Substitutions in a minibinder against the protein required for attachment to host cells

The target is the protein required for attachment to host cells: MKPIKTWIVLADAQTVRVAVNDGPGKGVYGHHVEGLVPPEVTELSDAPGMTNAPNGPNRGGISNPDLKGQAVAGFATDIVAYLDRFFQDSAFQRLVLIAPPAMLGVLRQTLSAPLRDALLGDMPKDLTHLPLDDLPAHLEDMMVV

The starting design is a minibinder of 74 residues: SKFAPYFDDPDDLNGQLLYLFGKPDLTVEEGREVARVFYEGIKEYYKDDEKVFRQFKRLYERQLEKFLRRKAAQ

Predicted structure:
């Protein structure tokens, strides 16, 4: 009998963690995520106090108001590509997404069709810092862990 | 019941419950039948695991309530 593995993704704009459930009553454990590096949202400013600040008011309206959105979208794309790779290798069969509303929205829009079909549910919360022992209590409306 | 085949995998009972309750055209009568078939499934597969059975029963109750509230708001 092949167990159904569920990957529970805990993400925000800075962090991604993955917990795994191997079926009802089995609890959760961590999957080690490698190769995902969140973009640094503030790395674009390279000249402190000089006239060449990339988004300084003295630059005639030059602005980077969407740089956070672009960084979030880039990170979400990398997360989905990671999930697609493991899903195609049958590492899991069901997916849960837990992320703040903005990040969750981008993740949902970025999901591939196979991952979208595997999506068990989602939550608009930032639980990236939650000890995994506390995660089951947050899942009571969605699954038995 | 036409919903019985959805609950043949004891490891995916909650996945199928949420899938069916997420269908926008599922009627209230159909939702009640889904919940009944789900409950028969957890009894069949998990009656001897009291902790898991209770957790599924709680999930069933919360999901049915959520579904009915969504339908009442439409």
């Amino acid at each position: 009998m092949k167990p159904i593995k569920t990957w529970i993704v805990l993400a925000d704009a800075q962090t991604v963690r993955v917990a795994v459930n191997d079926g009802p009553g089995k609890g959760v454990y961590g999957h080690h995520v490698e190769g995902l590096v969140p973009p640094e949202v503030t790395e674009l400013s390279d000249a402190p106090g000089m006239t060449n600040a990339p988004n300084g008011p003295n630059r005639g309206g030059i602005s980077n108001p969407d740089l956070k959105g672009q960084a979030v979208a880039g990170f979400a794309t990398d997360i989905v590509a990671y999930l697609d790779r493991f899903f195609q290798d049958s590492a899991f069969q069901r997916l849960v997404l837990i992320a703040p509303p903005a990040m969750l929205g981008v993740l949902r829009q970025t999901l591939s069709a196979p991952l979208r079909d595997a999506l068990l549910g989602d939550m608009p919360k930032d639980l990236t810092h939650l000890p995994l022992d506390d995660l089951p209590a947050h899942l009571e409306d969605m699954m038995v862990v | 019941s036409k919903f019985a085949p959805y609950f043949d995998d004891p490891d995916d009972l909650n996945g199928q419950l949420l899938y069916l309750f997420g269908k926008p055209d599922l009627t209230v009568e159909e939702g009640r039948e889904v919940a009944r078939v789900f409950y028969e499934g957890i009894k069949e597969y998990y009656k001897d695991d009291e902790k898991v059975f209770r957790q599924f029963k709680r999930l069933y109750e919360r999901q049915l309530e959520k579904f009915l509230r969504r339908k009442a708001a439409q």

Every structure and every effect on binding here is a computational prediction, not a measurement.

The first variant is L59Y, in binder helix 4, where the leucine rests against target D141 and M142. The calculation strongly disfavors it. The tyrosine still meets target M142 and hydrogen bonds to its backbone, but loses touch with target D141. The larger ring probably fits poorly, and the new bond does not compensate.

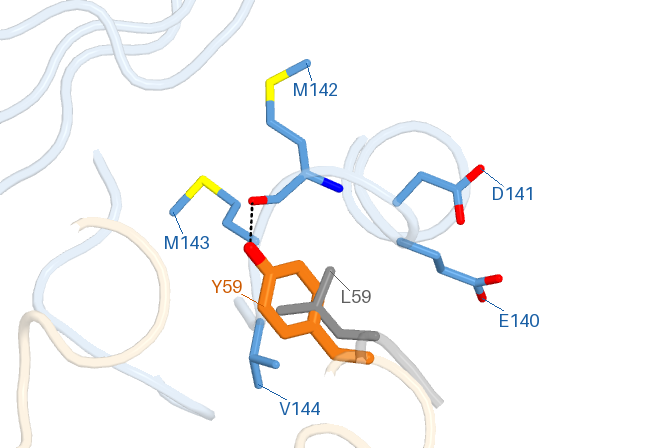
Binder L59Y beside target residues E140 to V144, with the old side chain gray, the new one orange and the target residues blue. Only one of the repeated predictions is pictured each time, with dashes for its possible hydrogen bonds; the description keeps to bonds found in a majority of the models.

Q63E, a turn along the same helix, replaces a glutamine that hydrogen bonds to the backbone of target D141. It is disfavored relative to the starting design. The glutamate makes no lasting contact, plausibly because it cannot donate a hydrogen bond and brings negative charge toward an aspartate.

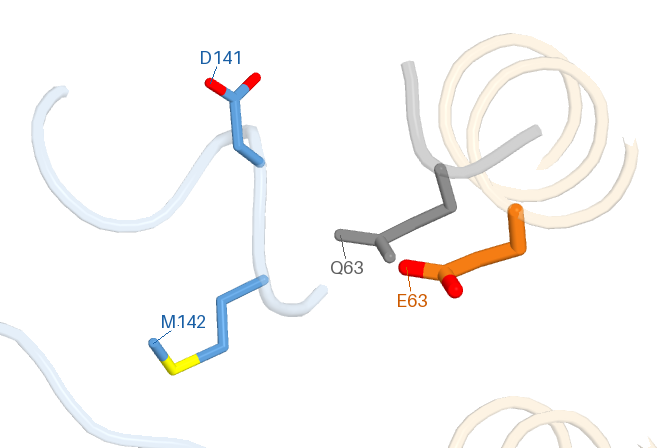
Binder Q63E with target D141 and M142.

D11N changes a binder loop aspartate that lies against target I4. The calculation favors it, and it becomes the incumbent, the design on which further substitutions are made. The asparagine keeps that contact, while binder D9 now reaches target M1. Removing a charge from this acidic loop may help it settle against the target's N-terminus.

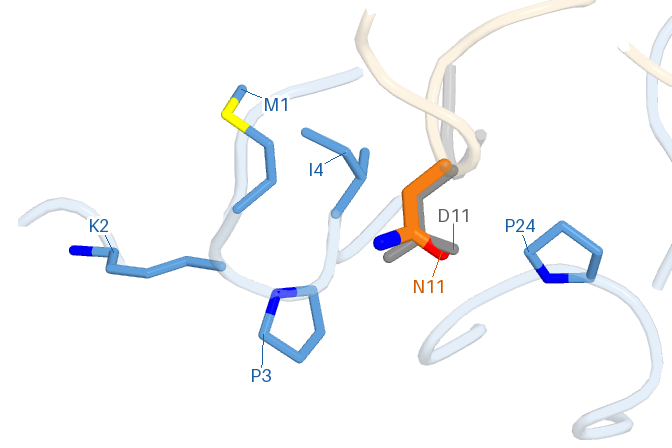
Binder D11N with target M1 to I4 and P24.

Next door, D12G removes the binder side chain that forms a salt bridge with target R94. This variant is disfavored. Glycine only grazes target I4 and R94, binder N14 rearranges its hydrogen bonds, and binder L18 leaves target L120. The missing charge pair is the likeliest cost.

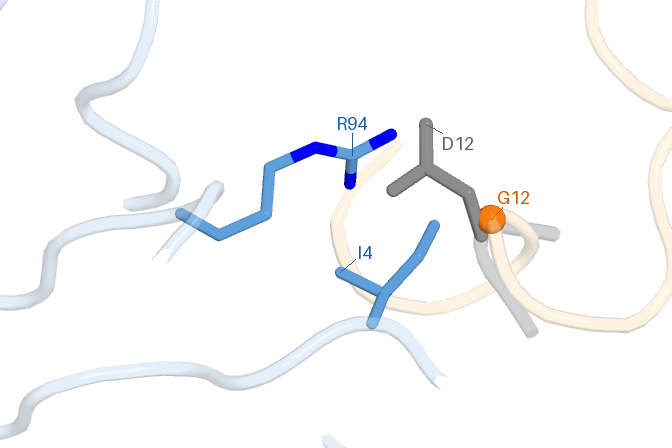
Binder D12G with target I4 and R94.

L59N puts a small polar amide in place of the leucine lying on target D141 and M142. It is heavily disfavored, and the prediction yields no reliable placement from which to read contacts. Presumably the methionine needs a nonpolar partner.

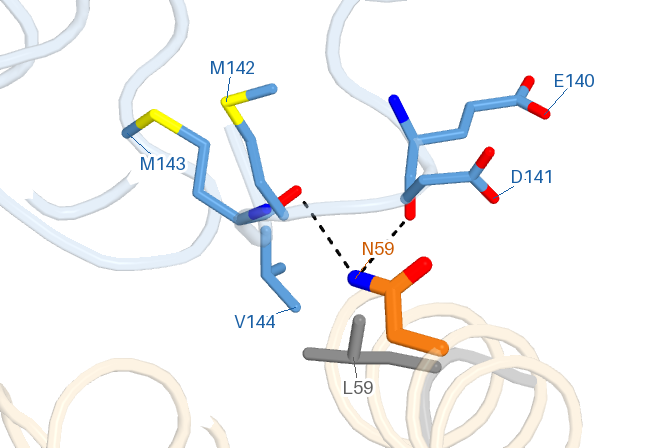
Binder L59N with target residues E140 to V144.

L59K offers a positive charge at that same contact with target D141 and M142. The calculation strongly disfavors it, again leaving the binding arrangement uncertain. A nearby aspartate does not guarantee that lysine will suit a site; leucine's shape and hydrophobicity seem to matter more.

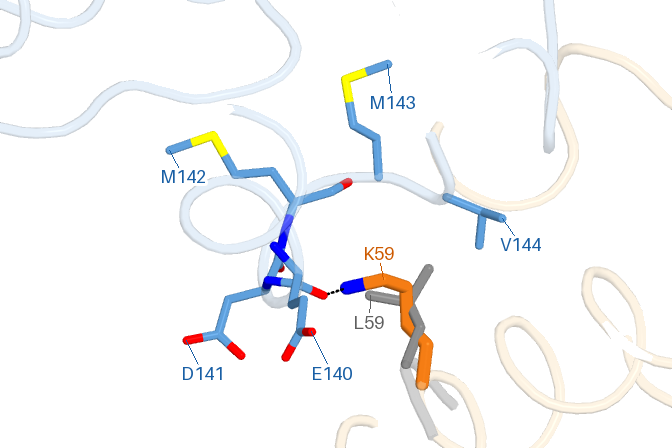
Binder L59K with target residues E140 to V144.

D12A trims the loop aspartate paired with target R94 to a methyl group. It is strongly disfavored. Alanine scarcely reaches the arginine, and the losses spread, including binder L18 against target L120 and a salt bridge from binder R58 to target E140. This again suggests the carboxylate matters, though the contacts do not settle why alanine fares worse than glycine.

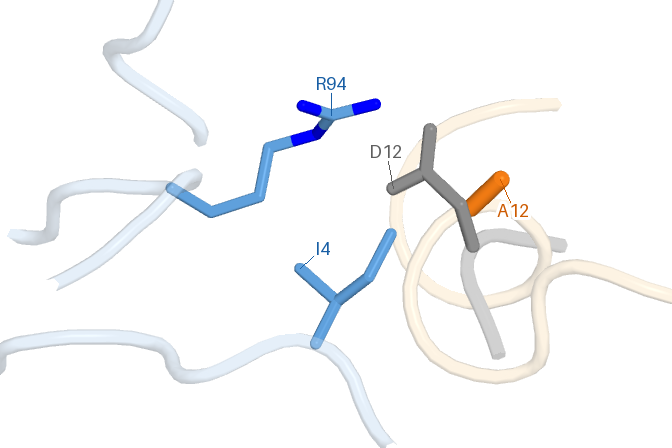
Binder D12A with target I4 and R94.

D9E+D12E lengthens two binder loop aspartates, the first touching target M1 and the second paired with target R94. The calculation is essentially indifferent, so the incumbent stays. Binder E9 comes away from the target, but E12 preserves the salt bridge. Position 12 appears to tolerate extra length if the charge remains, although the two substitutions could offset each other.

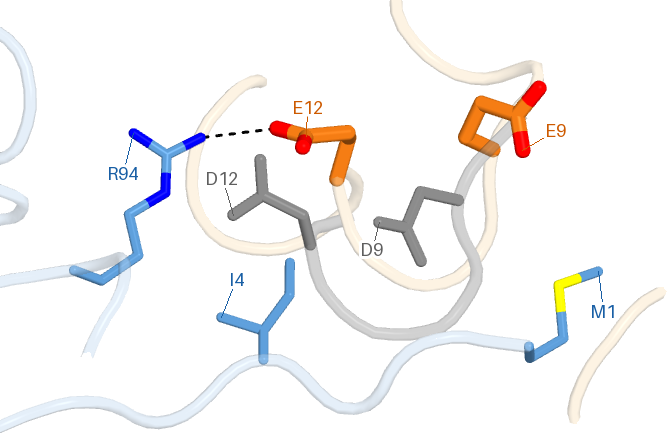
Binder D9E+D12E with target M1, I4 and R94.

D9N neutralizes the loop aspartate resting on target M1. It is favored and joins D11N in the incumbent. The asparagine only brushes target M1, K2 and I4, so direct contacts do not explain the gain. Less negative charge in the loop is again a possible reason.

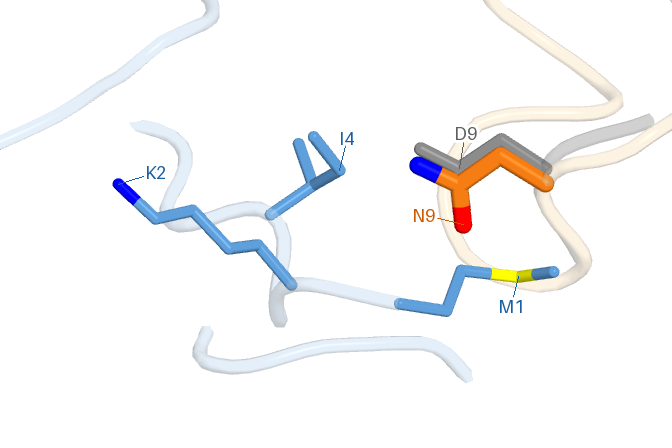
Binder D9N with target M1, K2 and I4.

Q16Y+F56I alters a helix 2 glutamine at the fringe of target R94 and a helix 4 phenylalanine seated against target P24 and V144. The pair is strongly disfavored. Both new residues keep the same neighbors, but binder N14 loses its backbone bond to target M142, and binder R58 its salt bridge to target E140. Isoleucine may fill the space less well, though neither substitution is tested alone.

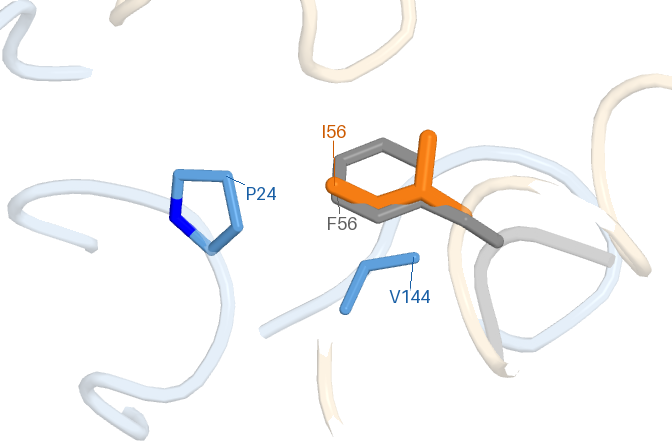
Binder F56I with target P24 and V144.

N14S shortens a helix 2 asparagine that hydrogen bonds to the backbone of target M142 and touches target M143. The calculation favors it, and the serine is carried forward. It keeps the contact with target M143 but gives up the hydrogen bond. Perhaps a smaller residue sits more easily here; the contacts alone offer no explanation.

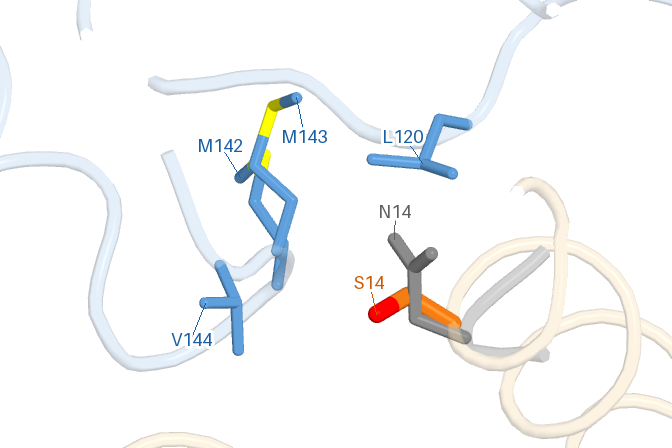
Binder N14S with target L120, M142, M143 and V144.

K47P replaces a binder loop lysine that has no persistent contact with the target. It is disfavored. Proline makes no such contact either, so the effect is probably indirect, through its restriction of the binder's backbone.

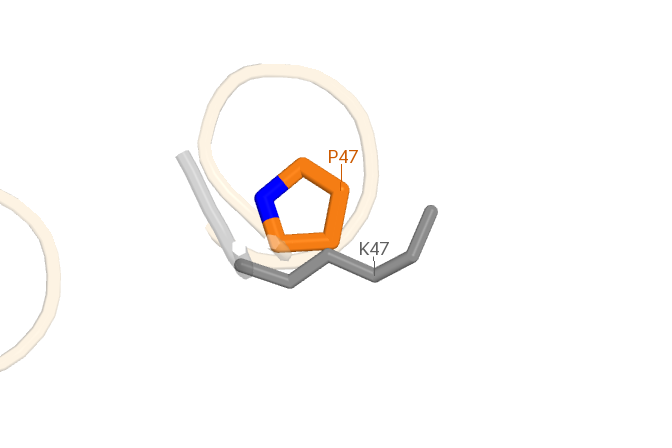
Binder K47P, with no target residue near enough to be drawn.

G41K+Q63R changes a helix 3 glycine off the interface, together with the glutamine bonded to the backbone of target D141. This variant is favored, and both substitutions enter the incumbent. Binder R63 keeps the hydrogen bond, while K41 stays clear of the target. Positive charge may suit this acidic patch, consistent with Q63E, or lysine may steady the helix better than glycine; their contributions cannot be separated.

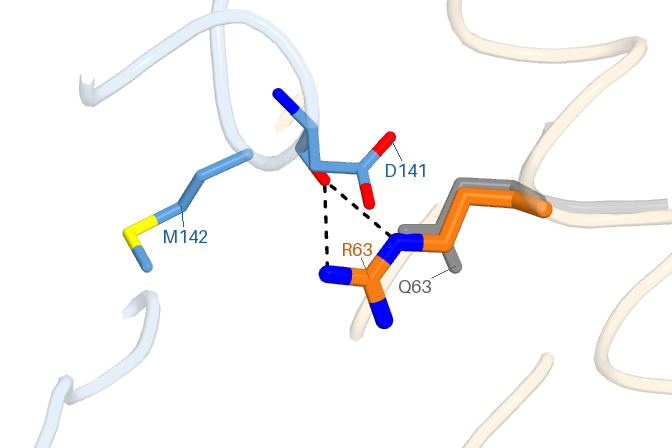
Binder Q63R with target D141 and M142.

S14N+L18Y restores asparagine where serine touches target M143 and enlarges the helix 2 leucine lying on target L120 and M142. It comes out about level with the incumbent and is not kept. The tyrosine spreads over target L119, L120 and G121, and the asparagine bonds to the backbone of target V144. Binder R58 gains polar contacts while R63 loses its hydrogen bond, so gains and losses may cancel.

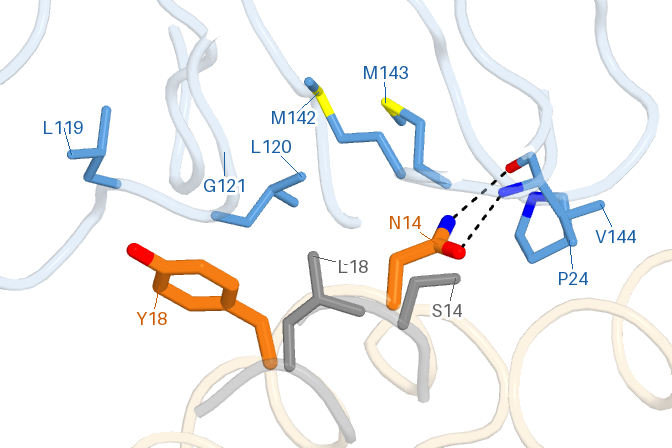
Binder S14N+L18Y with target P24, L119 to G121 and M142 to V144.

D12V substitutes a branched hydrophobe for the aspartate, which in this incumbent touches target I4 as well as pairing with target R94. The calculation disfavors it by a wide margin. Valine hardly meets target I4, and binder Y46 parts from target P24. As with glycine and alanine, losing the salt bridge is the probable cause.

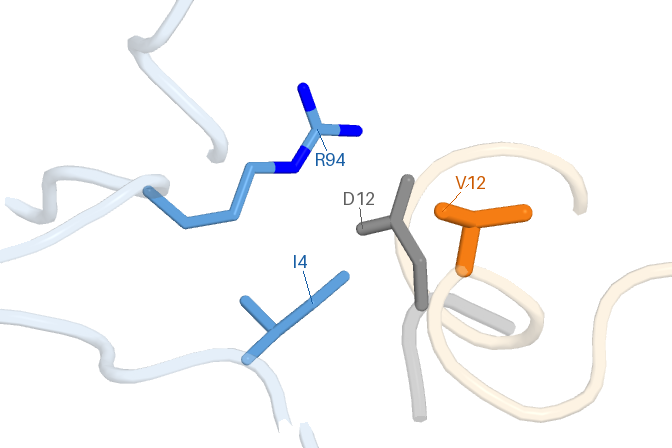
Binder D12V with target I4 and R94.

N9H replaces a loop asparagine that by now hydrogen bonds to the backbone of target K2. It is disfavored, even though histidine keeps the bond and adds contact with target M1 and I4. Binder D12 loses its own contact with target I4, suggesting that the ring is accommodated at its neighbors' expense.

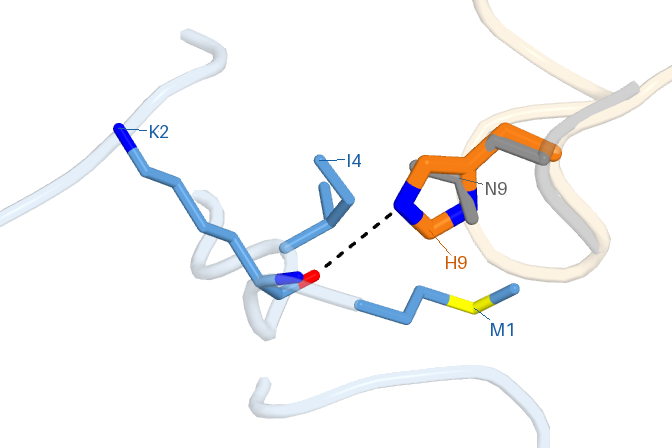
Binder N9H with target M1, K2 and I4.

N11K changes the nearby asparagine, which now lies against target M1 and I4 and also bonds to the backbone of target K2. The calculation disfavors it. Lysine retains the packing without the hydrogen bond, which points to a role for the short amide.

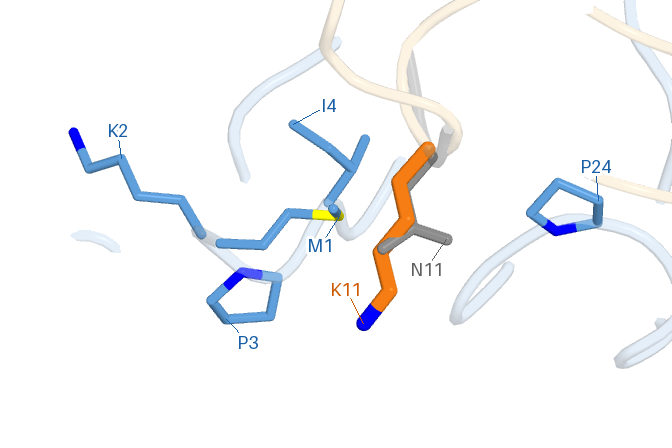
Binder N11K with target M1 to I4 and P24.

Q16F+F56W makes the glutamine skirting target R94 aromatic and enlarges the ring on target P24 and V144. It is strongly disfavored. Tryptophan keeps both partners, but binder F16 finds none, and binder D12, S14 and L18 lose contact with target I4, M143 and M142, respectively. The bulkier ring may displace helix 2, although either substitution could be responsible.

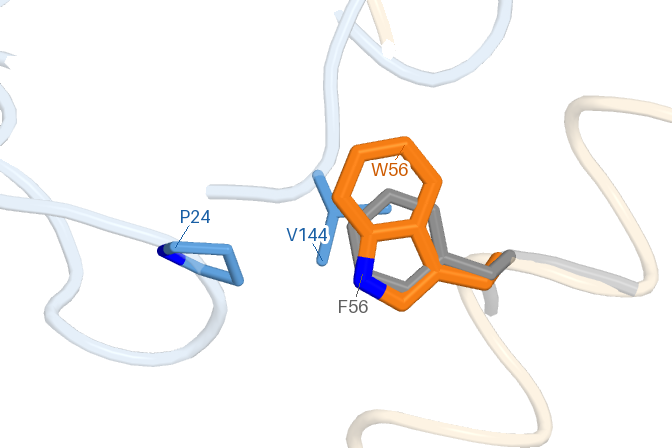
Binder F56W with target P24 and V144.

N11Q+L59F lengthens the amide bonded to the backbone of target K2 and replaces the leucine on target D141 and M142 with a ring. The variant is disfavored. Both positions keep their packing partners, but glutamine, like lysine, misses the hydrogen bond. That loss might account for the result, leaving the effect of phenylalanine uncertain.

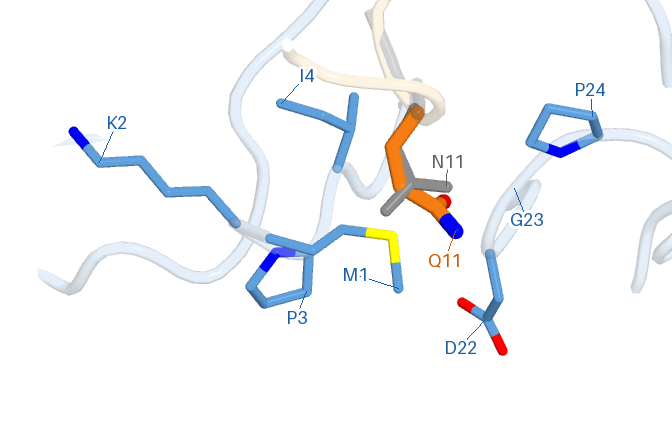
Binder N11Q with target M1 to I4 and D22 to P24.

The best design overall therefore carries D9N+D11N+N14S+G41K+Q63R. The calculation strongly favors it over the start, and its interface is predicted with confidence.

Its sequence is: SKFAPYFDNPNDLSGQLLYLFGKPDLTVEEGREVARVFYEKIKEYYKDDEKVFRQFKRLYERRLEKFLRRKAAQ

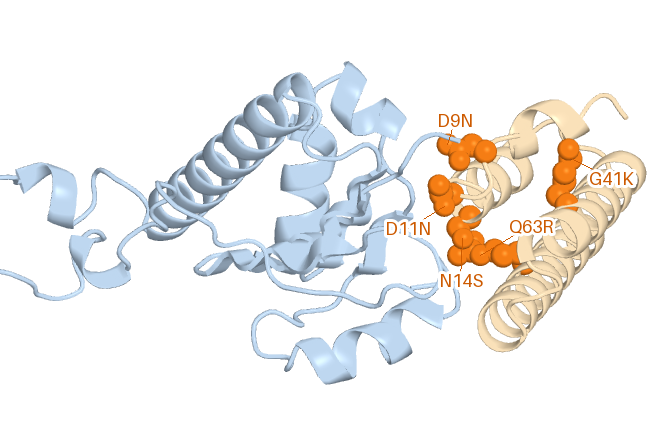
The final complex, with the target pale blue, the binder pale orange and the side chains that differ from the start as orange spheres.

The predictions favor a binder that engages both ends of the target chain. At the target's C-terminal loop and its surroundings, they favor nonpolar side chains of fitting size: binder L59 on target D141 and M142, binder F56 on target P24 and V144, and binder L18 on target L120 and M142. Tyrosine, asparagine and lysine are all to be avoided at binder position 59. Phenylalanine is the safer choice at 56, though its replacements come only alongside changes at 16. Beside target M143, a small serine at binder position 14 is preferred to asparagine when that is the only change.

Around target E140 and D141, the best predicted design presents basic residues, binder R62, R63 and K66, and an acid at 63 is disfavored. Along the target's N-terminus, the predictions favor short neutral amides at binder positions 9 and 11, bonded to the backbone of target K2, over the larger side chains tried. Binder position 12 in the same loop should stay acidic to pair with target R94, and proline is best avoided at binder position 47. Throughout, added bulk or extra contacts do little for predicted binding when they come at the cost of these interactions.